A lysine juts from one helix of ribosomal protein L7Ae from Acidaminococcaceae, next to a run of alanines, a couple of glycines and a leucine. This surface was the target for a nanobody, numbered here sequentially rather than by an antibody scheme. All structures and effects below were computed, so they are plausible but experimentally unverified.

Target: MSEKDVAGALGLAQKAGKISSGDLGVKDALSGGKAKLLVIAADASPNTVKELKFLAEKASVPVISCMKRTELGLCIGKAPRAAVAVMDNGFAGLIMKKWNM

Starting nanobody: QVQLQESGGGLVQAGGSLRLSCAASGNISSSRAMGWYRQAPGKEREFVAGILDDLTAYADSVKGRFTISRDNAKNTVYLQMNSLKPEDTAVYYCAAMNYRSFSDYWGQGTQVTVSS

The two are predicted to dock like this:
Amino acid sequence: MSEKDVAGALGLAQKAGKISSGDLGVKDALSGGKAKLLVIAADASPNTVKELKFLAEKASVPVISCMKRTELGLCIGKAPRAAVAVMDNGFAGLIMKKWNM
Amino acid sequence: QVQLQESGGGLVQAGGSLRLSCAASGNISSSRAMGWYRQAPGKEREFVAGILDDLTAYADSVKGRFTISRDNAKNTVYLQMNSLKPEDTAVYYCAAMNYRSFSDYWGQGTQVTVSS
Repeated sequence: MSEKDVAGALGLAQKAGKISSGDLGVKDALSGGKAKLLVIAADASPNTVKELKFLAEKASVPVISCMKRTELGLCIGKAPRAAVAVMDNGFAGLIMKKWNM
Repeated sequence: QVQLQESGGGLVQAGGSLRLSCAASGNISSSRAMGWYRQAPGKEREFVAGILDDLTAYADSVKGRFTISRDNAKNTVYLQMNSLKPEDTAVYYCAAMNYRSFSDYWGQGTQVTVSS
């Protein structure tokens, strides 16, 4: 299942120090050019989704919507997260390839 | 529970090669992502390579020299390490990830020493 694959890849990326999470961390990664992929939780608030999609578009960062906030946080060993930023092209490519299948 | 056992470490001259193996046992059905990490003395554990099915990712410092692969029939992940450098000297750890939690499944580690 593609959500299982994304969660596994995010867990590896977090262990590698290639994840930024939390509202400020994700926004900084997008504006600072470090983000290579944005993952937004399916149950993130509409205002959060609108703001983050706008920032990702400005940075030319692809966006996927995957998992609930609780699951997204859990796969990286954190409290519930509305979004995470993947800061490595290899992990971003791995995730996008599995998600688009 | 997932149990991981690394093997294949040892002493090798710079420019040489080693192949590490990680045999996984236990309930591995939910641990589809596996990887290799390393820790040199006095340094923090760092990512080396990861595999999810047929897709792979590598740390920049090992790209082109190391290859991760997986034999699902044997529940074993391999790390082929070529063109080894003294900087690759470390204890190498295998890790597995559960897709529903950030559960740490680590092996005991295997020492790799690259002499100049």

At the outset, the nanobody's CDR3 Asp104 formed a salt bridge with that lysine, Lys15. Arg32 in CDR1 paired with target Asp5, and Asp53 in CDR2 with target Lys98. Framework residues Tyr37 and Phe47 lay against target Lys15 and Ala16. Each step modified the template, meaning the best design so far, and was judged against it.

The first step, Arg32Met + Phe102Ile, was predicted to be harmless but no help. Met32 gave up the salt bridge to target Asp5, while also removing a positive charge near target Lys98, so loss and relief may have cancelled. In CDR3, Phe102 had rested on target Gly77, whereas Ile102 only grazed Leu74.

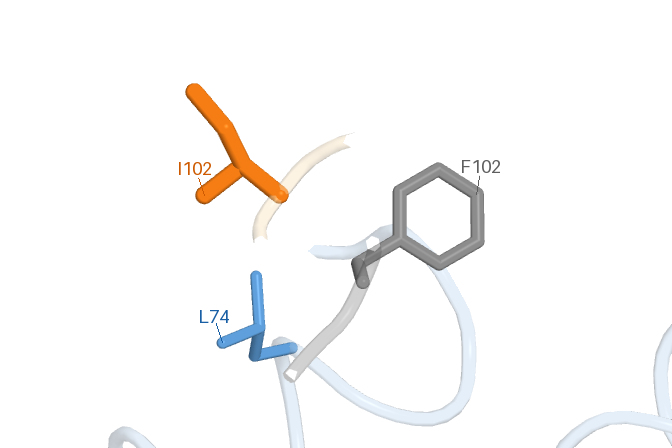
Phe102Ile near target Leu74, with the old binder laid onto the new pose, the old side chain gray, the new one orange and the target's residues blue. The close-ups each come from a single predicted structure, whose polar contacts are dashed; only those that persist from model to model count as bonds in the text.

Met97His, in CDR3, came out level in the prediction. Methionine had touched target Leu12 and Lys15; histidine kept Lys15 and exchanged Leu12 for Gly11. The template stayed as it was.

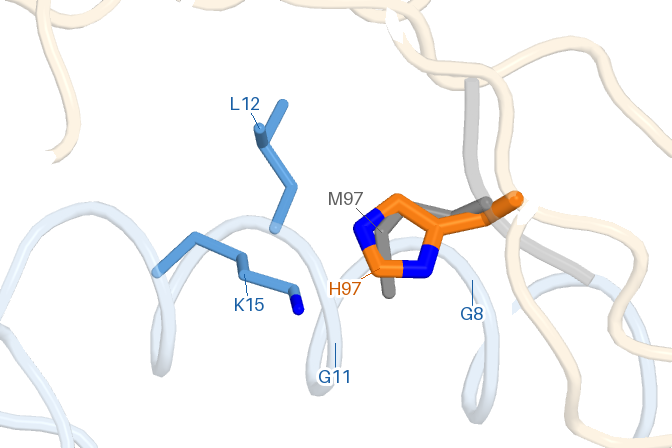
Met97His with target Gly8, Gly11, Leu12 and Lys15.

Leu55Tyr + Tyr99Phe was predicted to diminish binding. In the template, CDR2 Leu55 lay against target Leu94, Lys97 and Lys98, and CDR3 Tyr99 against Ala7. The variant could not be placed reliably, leaving it unclear whether the bulkier residue at 55 or the missing hydroxyl at 99 mattered.

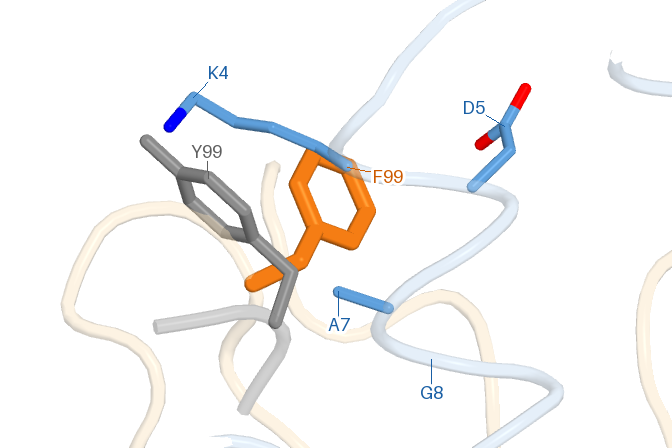
Tyr99Phe with target Lys4, Asp5, Ala7 and Gly8.

With Arg32Tyr + Met97His, the nanobody was expected to be a weaker binder, and its position on the target was uncertain. Since His97 alone had been neutral, suspicion fell on Tyr32. Losing the bridge to target Asp5 seemed an incomplete explanation, because the Met32 variant had lost it too; perhaps the rigid ring fitted poorly.

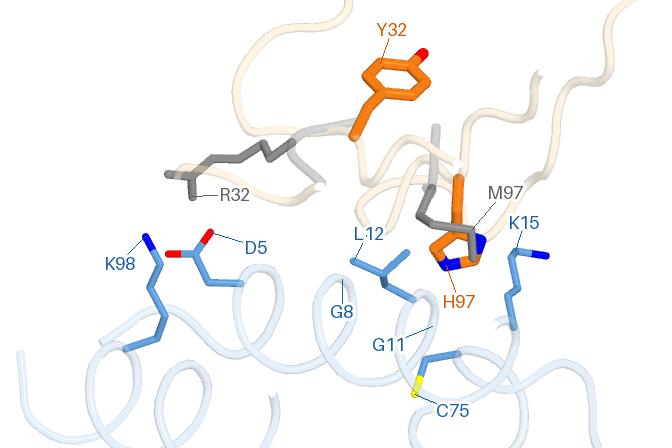
Arg32Tyr + Met97His with target residues including Asp5, Leu12, Lys15 and Lys98.

Ala33Ile + Tyr99Leu made no real difference to the prediction. In CDR1, Ala33 had touched target Gly8 and Leu12, while Ile33 touched only Leu12. Leu99 met Gly8 where tyrosine had met Ala7. The contacts were mostly redistributed, and neither substitution was kept.

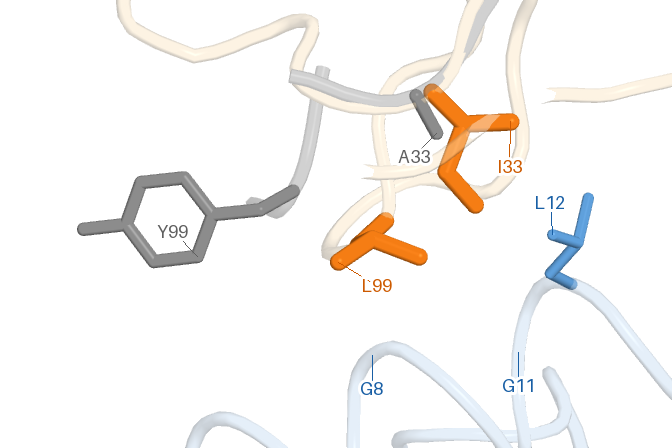
Ala33Ile + Tyr99Leu with target Gly8, Gly11 and Leu12, the old binder laid onto the new pose.

Leu55Tyr + Met97His came out ahead in the prediction and became the template. Tyr55 retained target Leu94 but left Lys97 and Lys98 for Gly90 and Phe91, a patch well suited to a flat ring. His97 stayed on Lys15. Meanwhile, the nanobody's Leu52 moved from Asp5 to Ala9, and its Ala33 lost Leu12. The neutrality of His97 alone pointed toward Tyr55, although that tyrosine had fared badly alongside Phe99, so context apparently mattered.

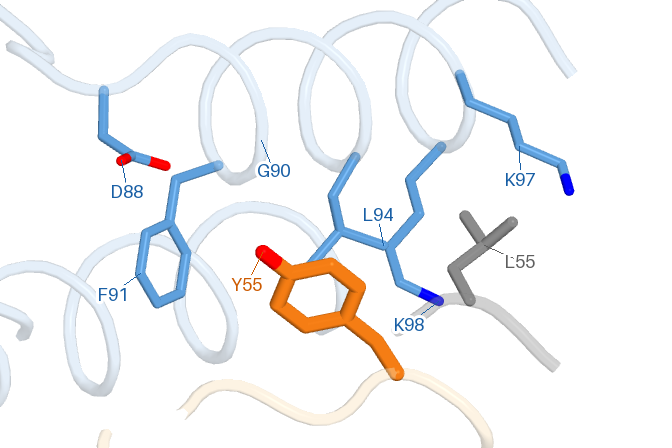
Leu55Tyr with target residues including Gly90, Phe91, Leu94 and Lys98.

Gly50Lys + His97Leu was predicted to be very harmful, and no dependable complex emerged. Gly50, in CDR2, had sat just within reach of target Leu12, so a long, charged side chain there may have lacked room. Replacing the histidine beside target Lys15 could also have contributed.

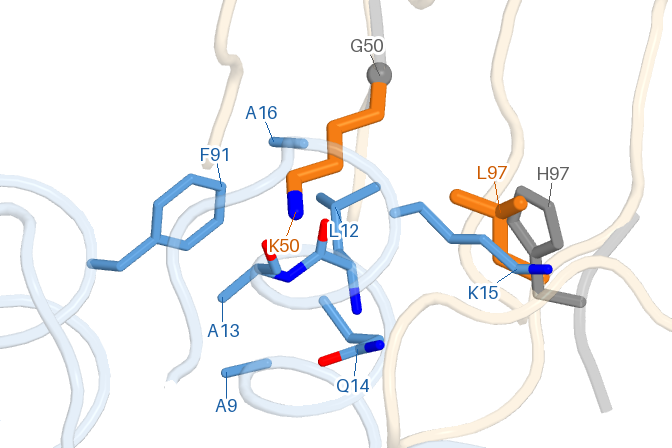
Gly50Lys + His97Leu laid onto the earlier design's pose, with target residues including Leu12, Lys15 and Phe91.

Met34Val left predicted binding essentially unchanged and was not adopted. Neither side chain at this CDR1 position made lasting contact with the target.

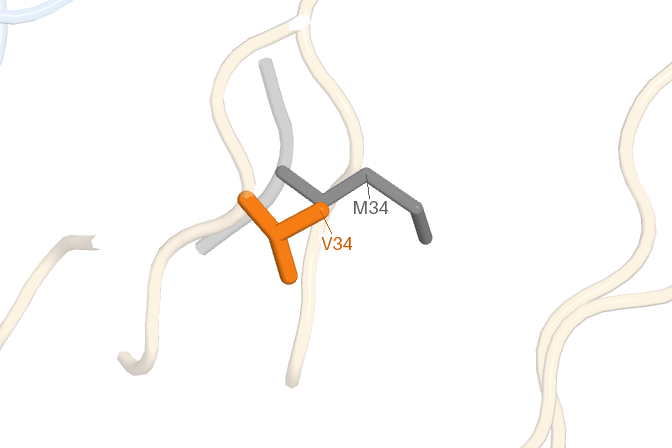
Met34Val, with no target residue close enough to be drawn.

Ile51Phe + Phe102Met fell far behind in the prediction, without a trustworthy binding mode. CDR2 Ile51 had only brushed target Leu12, but Phe102 by then lay across Lys15, Cys75, Ile76 and Gly77. A flexible methionine may have covered that surface poorly, or the ring at 51 may have distorted CDR2. Isoleucine had been tolerated at 102 earlier, so the aromatic ring was not clearly essential.

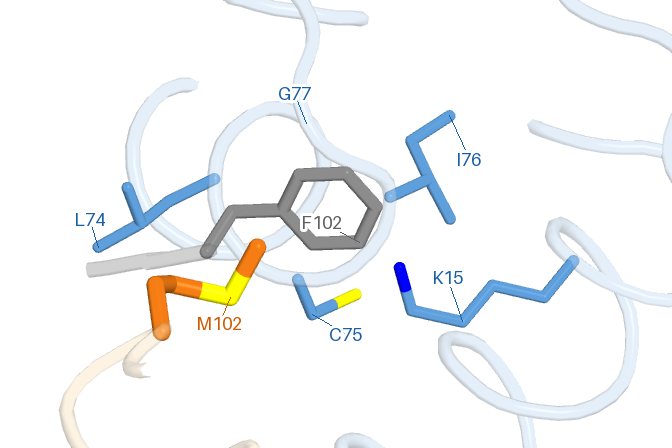
Phe102Met with target Lys15, Leu74, Cys75, Ile76 and Gly77.

Ala33Val + Ser101Thr was predicted to boost binding, and both substitutions entered the template. Val33 reached target Gly8 and Leu12, where alanine no longer made steady contact. In CDR3, Ser101 had skimmed Leu74, while Thr101 had no consistent partner. The nanobody's Phe47 also gained Leu12, and His97 lost Lys15. Valine filling the space over the glycine was a plausible explanation, but it was not tested alone.

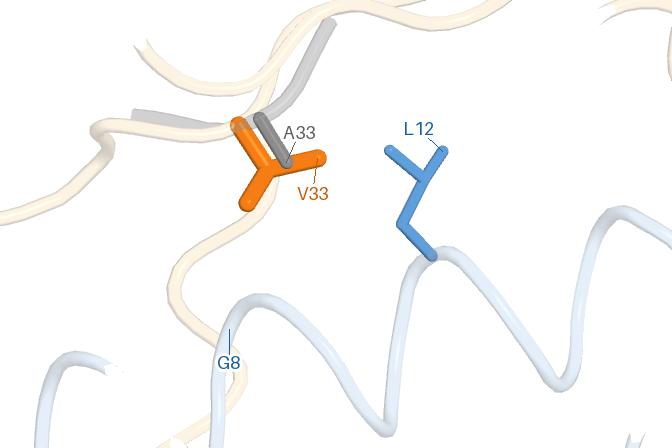
Ala33Val with target Gly8 and Leu12.

Leu52Ile was predicted to be helpful and was carried forward. In this CDR2 position, leucine had touched target Ala9, whereas isoleucine settled against Gly8 and Leu12. The nanobody's Tyr99 picked up Ala7 as well. The two side chains are isomers, which suggested that branching closer to the backbone better matched this shallow helix face.

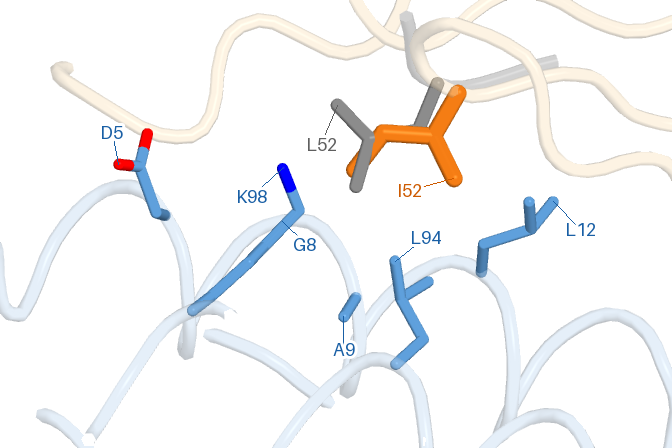
Leu52Ile with target residues including Gly8, Ala9 and Leu12.

The Ile52Ser + Tyr55Arg variant was expected to be a much weaker binder, and the model could not settle on its placement. It removed both the isoleucine over target Gly8 and Leu12 and the ring over Gly90, Phe91 and Leu94, along with a hydrogen bond from Tyr55 to the Phe91 backbone. Small, polar serine and charged arginine were presumably poor cover for these nonpolar surfaces.

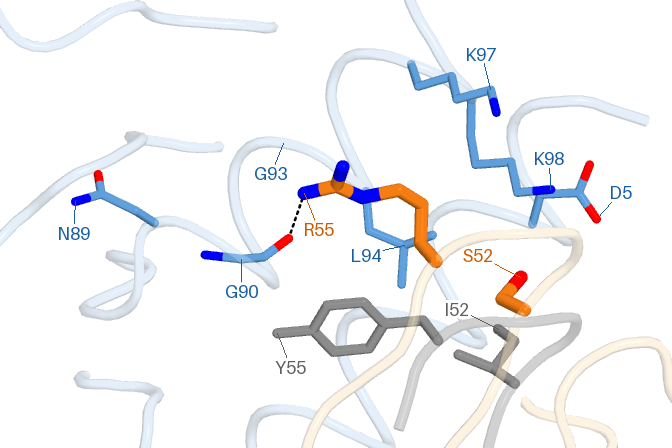
Ile52Ser + Tyr55Arg with target residues including Asp5, Gly90, Leu94 and Lys98.

Asp104Ala was predicted to diminish binding sharply. Alanine still touched target Lys15 but could not form the salt bridge. The nanobody shifted, pulling Ile52 off Gly8 and Leu12 and Phe47 off Lys15. New contacts with target Ala9, Ala16 and Phe91 did not compensate, suggesting that the charge pair held the surrounding interface in register.

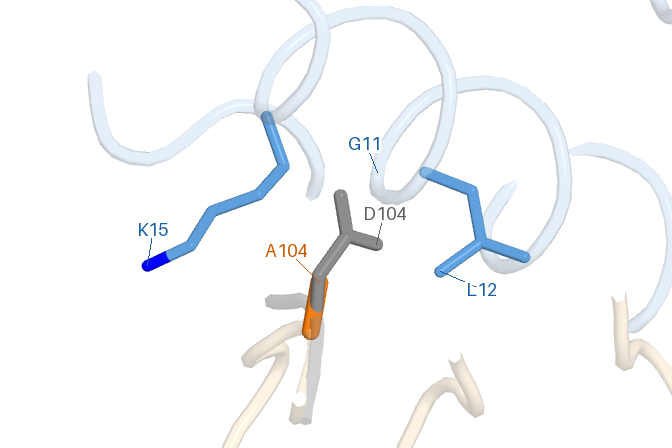
Asp104Ala with target Gly11, Leu12 and Lys15, the old binder laid onto the new pose.

Gly50Glu + Asp53Asn came out far behind in the prediction, with no reliable docking. Glutamate added bulk and charge beside target Leu12, while asparagine removed the charge that had paired with target Lys98. Either could have been responsible.

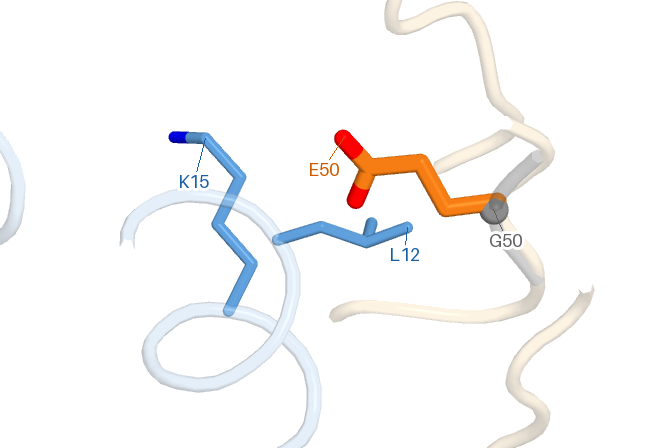
Gly50Glu laid onto the earlier design's pose, with target Leu12 and Lys15.

Tyr55Ser + Ala57Met was predicted to be harmful. Ser55 abandoned the target's Gly90, Phe91 and Leu94 patch and hydrogen-bonded to Lys98. Its CDR2 neighbour Met57 took over that patch, where alanine had touched only Phe91. However, the nanobody moved, Ile52 lost Gly8, and Asp53 approached the like-charged target Asp5. Covering the same patch from another position apparently could not replace the ring.

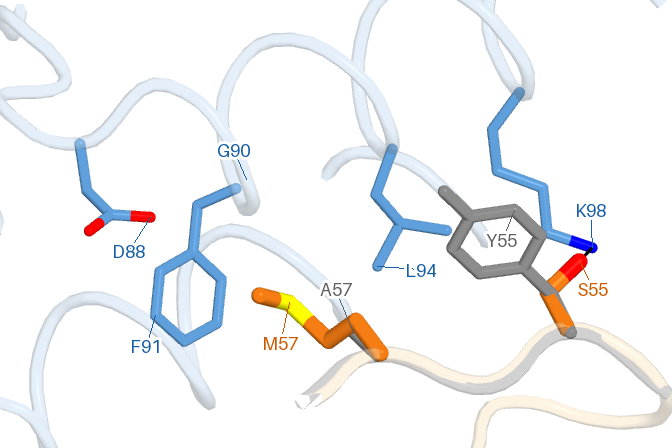
Tyr55Ser + Ala57Met with target residues including Gly90, Phe91, Leu94 and Lys98, the old binder laid onto the new pose.

Asp104Ile was expected to give a far weaker binder. Isoleucine hardly reached target Lys15, and the nanobody slid again: Tyr99 lost Ala7 and Gly8, and Ile52 traded Gly8 for Leu94. Both a small and a large nonpolar residue had now failed here, implicating the missing negative charge.

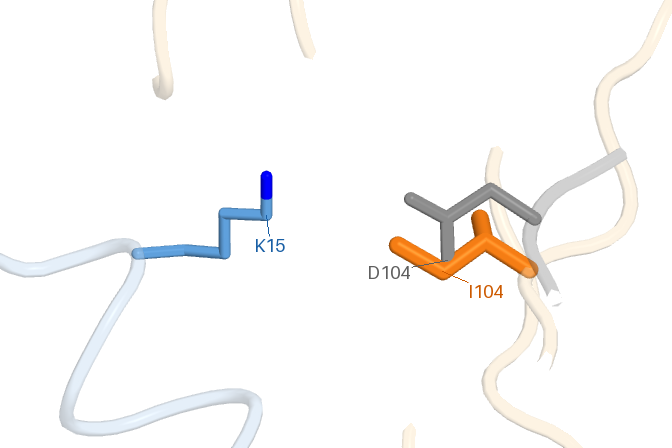
Asp104Ile with target Lys15.

For Gly50Trp + Ile52Leu, the prediction was a steep loss of binding and an unresolved orientation. Returning to leucine undid an earlier gain over target Gly8 and Leu12, but the leucine designs had docked well enough. Crowding by tryptophan next to Leu12 therefore seemed the likelier cause.

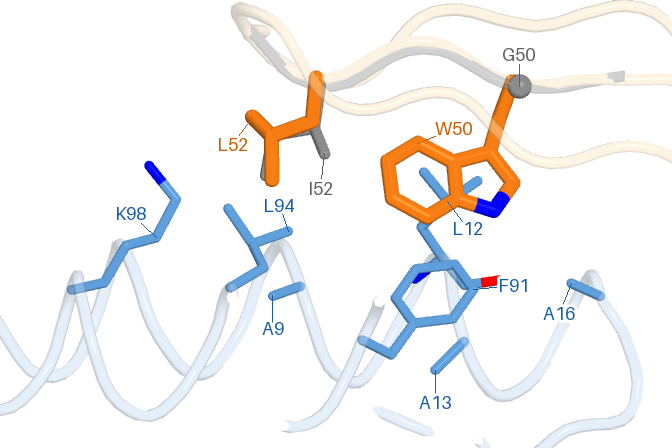
Gly50Trp + Ile52Leu laid onto the earlier design's pose, with target residues including Ala9, Leu12, Ala16 and Phe91.

Tyr55Phe came out ahead in the prediction and was kept. The ring still covered target Gly90, Phe91 and Leu94, although the hydrogen bond to the Phe91 backbone disappeared and Ile52 lost Gly8. The contacts alone did not explain the gain. Possibly the hydroxyl cost more to strip of water than its hydrogen bond repaid.

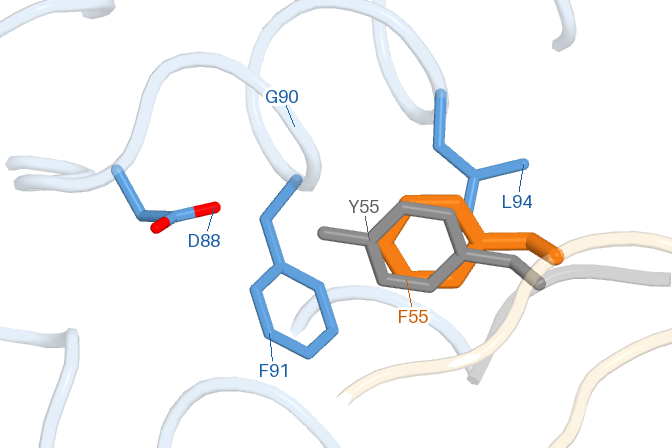
Tyr55Phe with target Asp88, Gly90, Phe91 and Leu94.

That design, Ala33Val + Leu52Ile + Leu55Phe + Met97His + Ser101Thr relative to the start, was the best overall. It was expected to be a far stronger binder than the starting nanobody, and its interface was modelled with confidence.

Final nanobody: QVQLQESGGGLVQAGGSLRLSCAASGNISSSRVMGWYRQAPGKEREFVAGIIDDFTAYADSVKGRFTISRDNAKNTVYLQMNSLKPEDTAVYYCAAHNYRTFSDYWGQGTQVTVSS

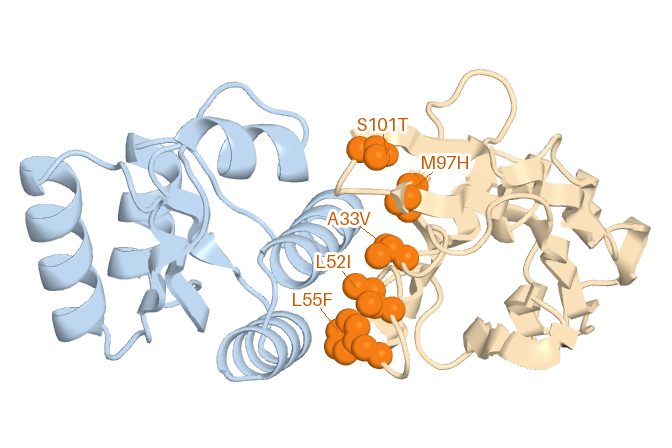
The whole final complex, with the target pale blue, the nanobody pale orange and the side chains that differ from the start as orange spheres.

For this target, the predictions favored a negative charge at nanobody position 104 to pair with Lys15, whose side chain was also flanked by the nanobody's Tyr37, Phe47, His97 and Tyr99. They favored compact, branched hydrophobic residues, Val33 and Ile52, over the target's Gly8, Ala9 and Leu12. At position 55 they favored an aromatic ring, preferably without a hydroxyl, against Gly90, Phe91 and Leu94.

The nanobody's Phe102 covered target Leu74 and Cys75, and Arg32 and Asp53 kept their salt bridges to Asp5 and Lys98, though none was shown to be indispensable. The predictions argued against nonpolar replacements for Asp104 and, less cleanly, against serine at 52 and serine or arginine at 55. They also favored leaving Gly50 alone: every variant with a large side chain there did much worse, although each carried a second substitution.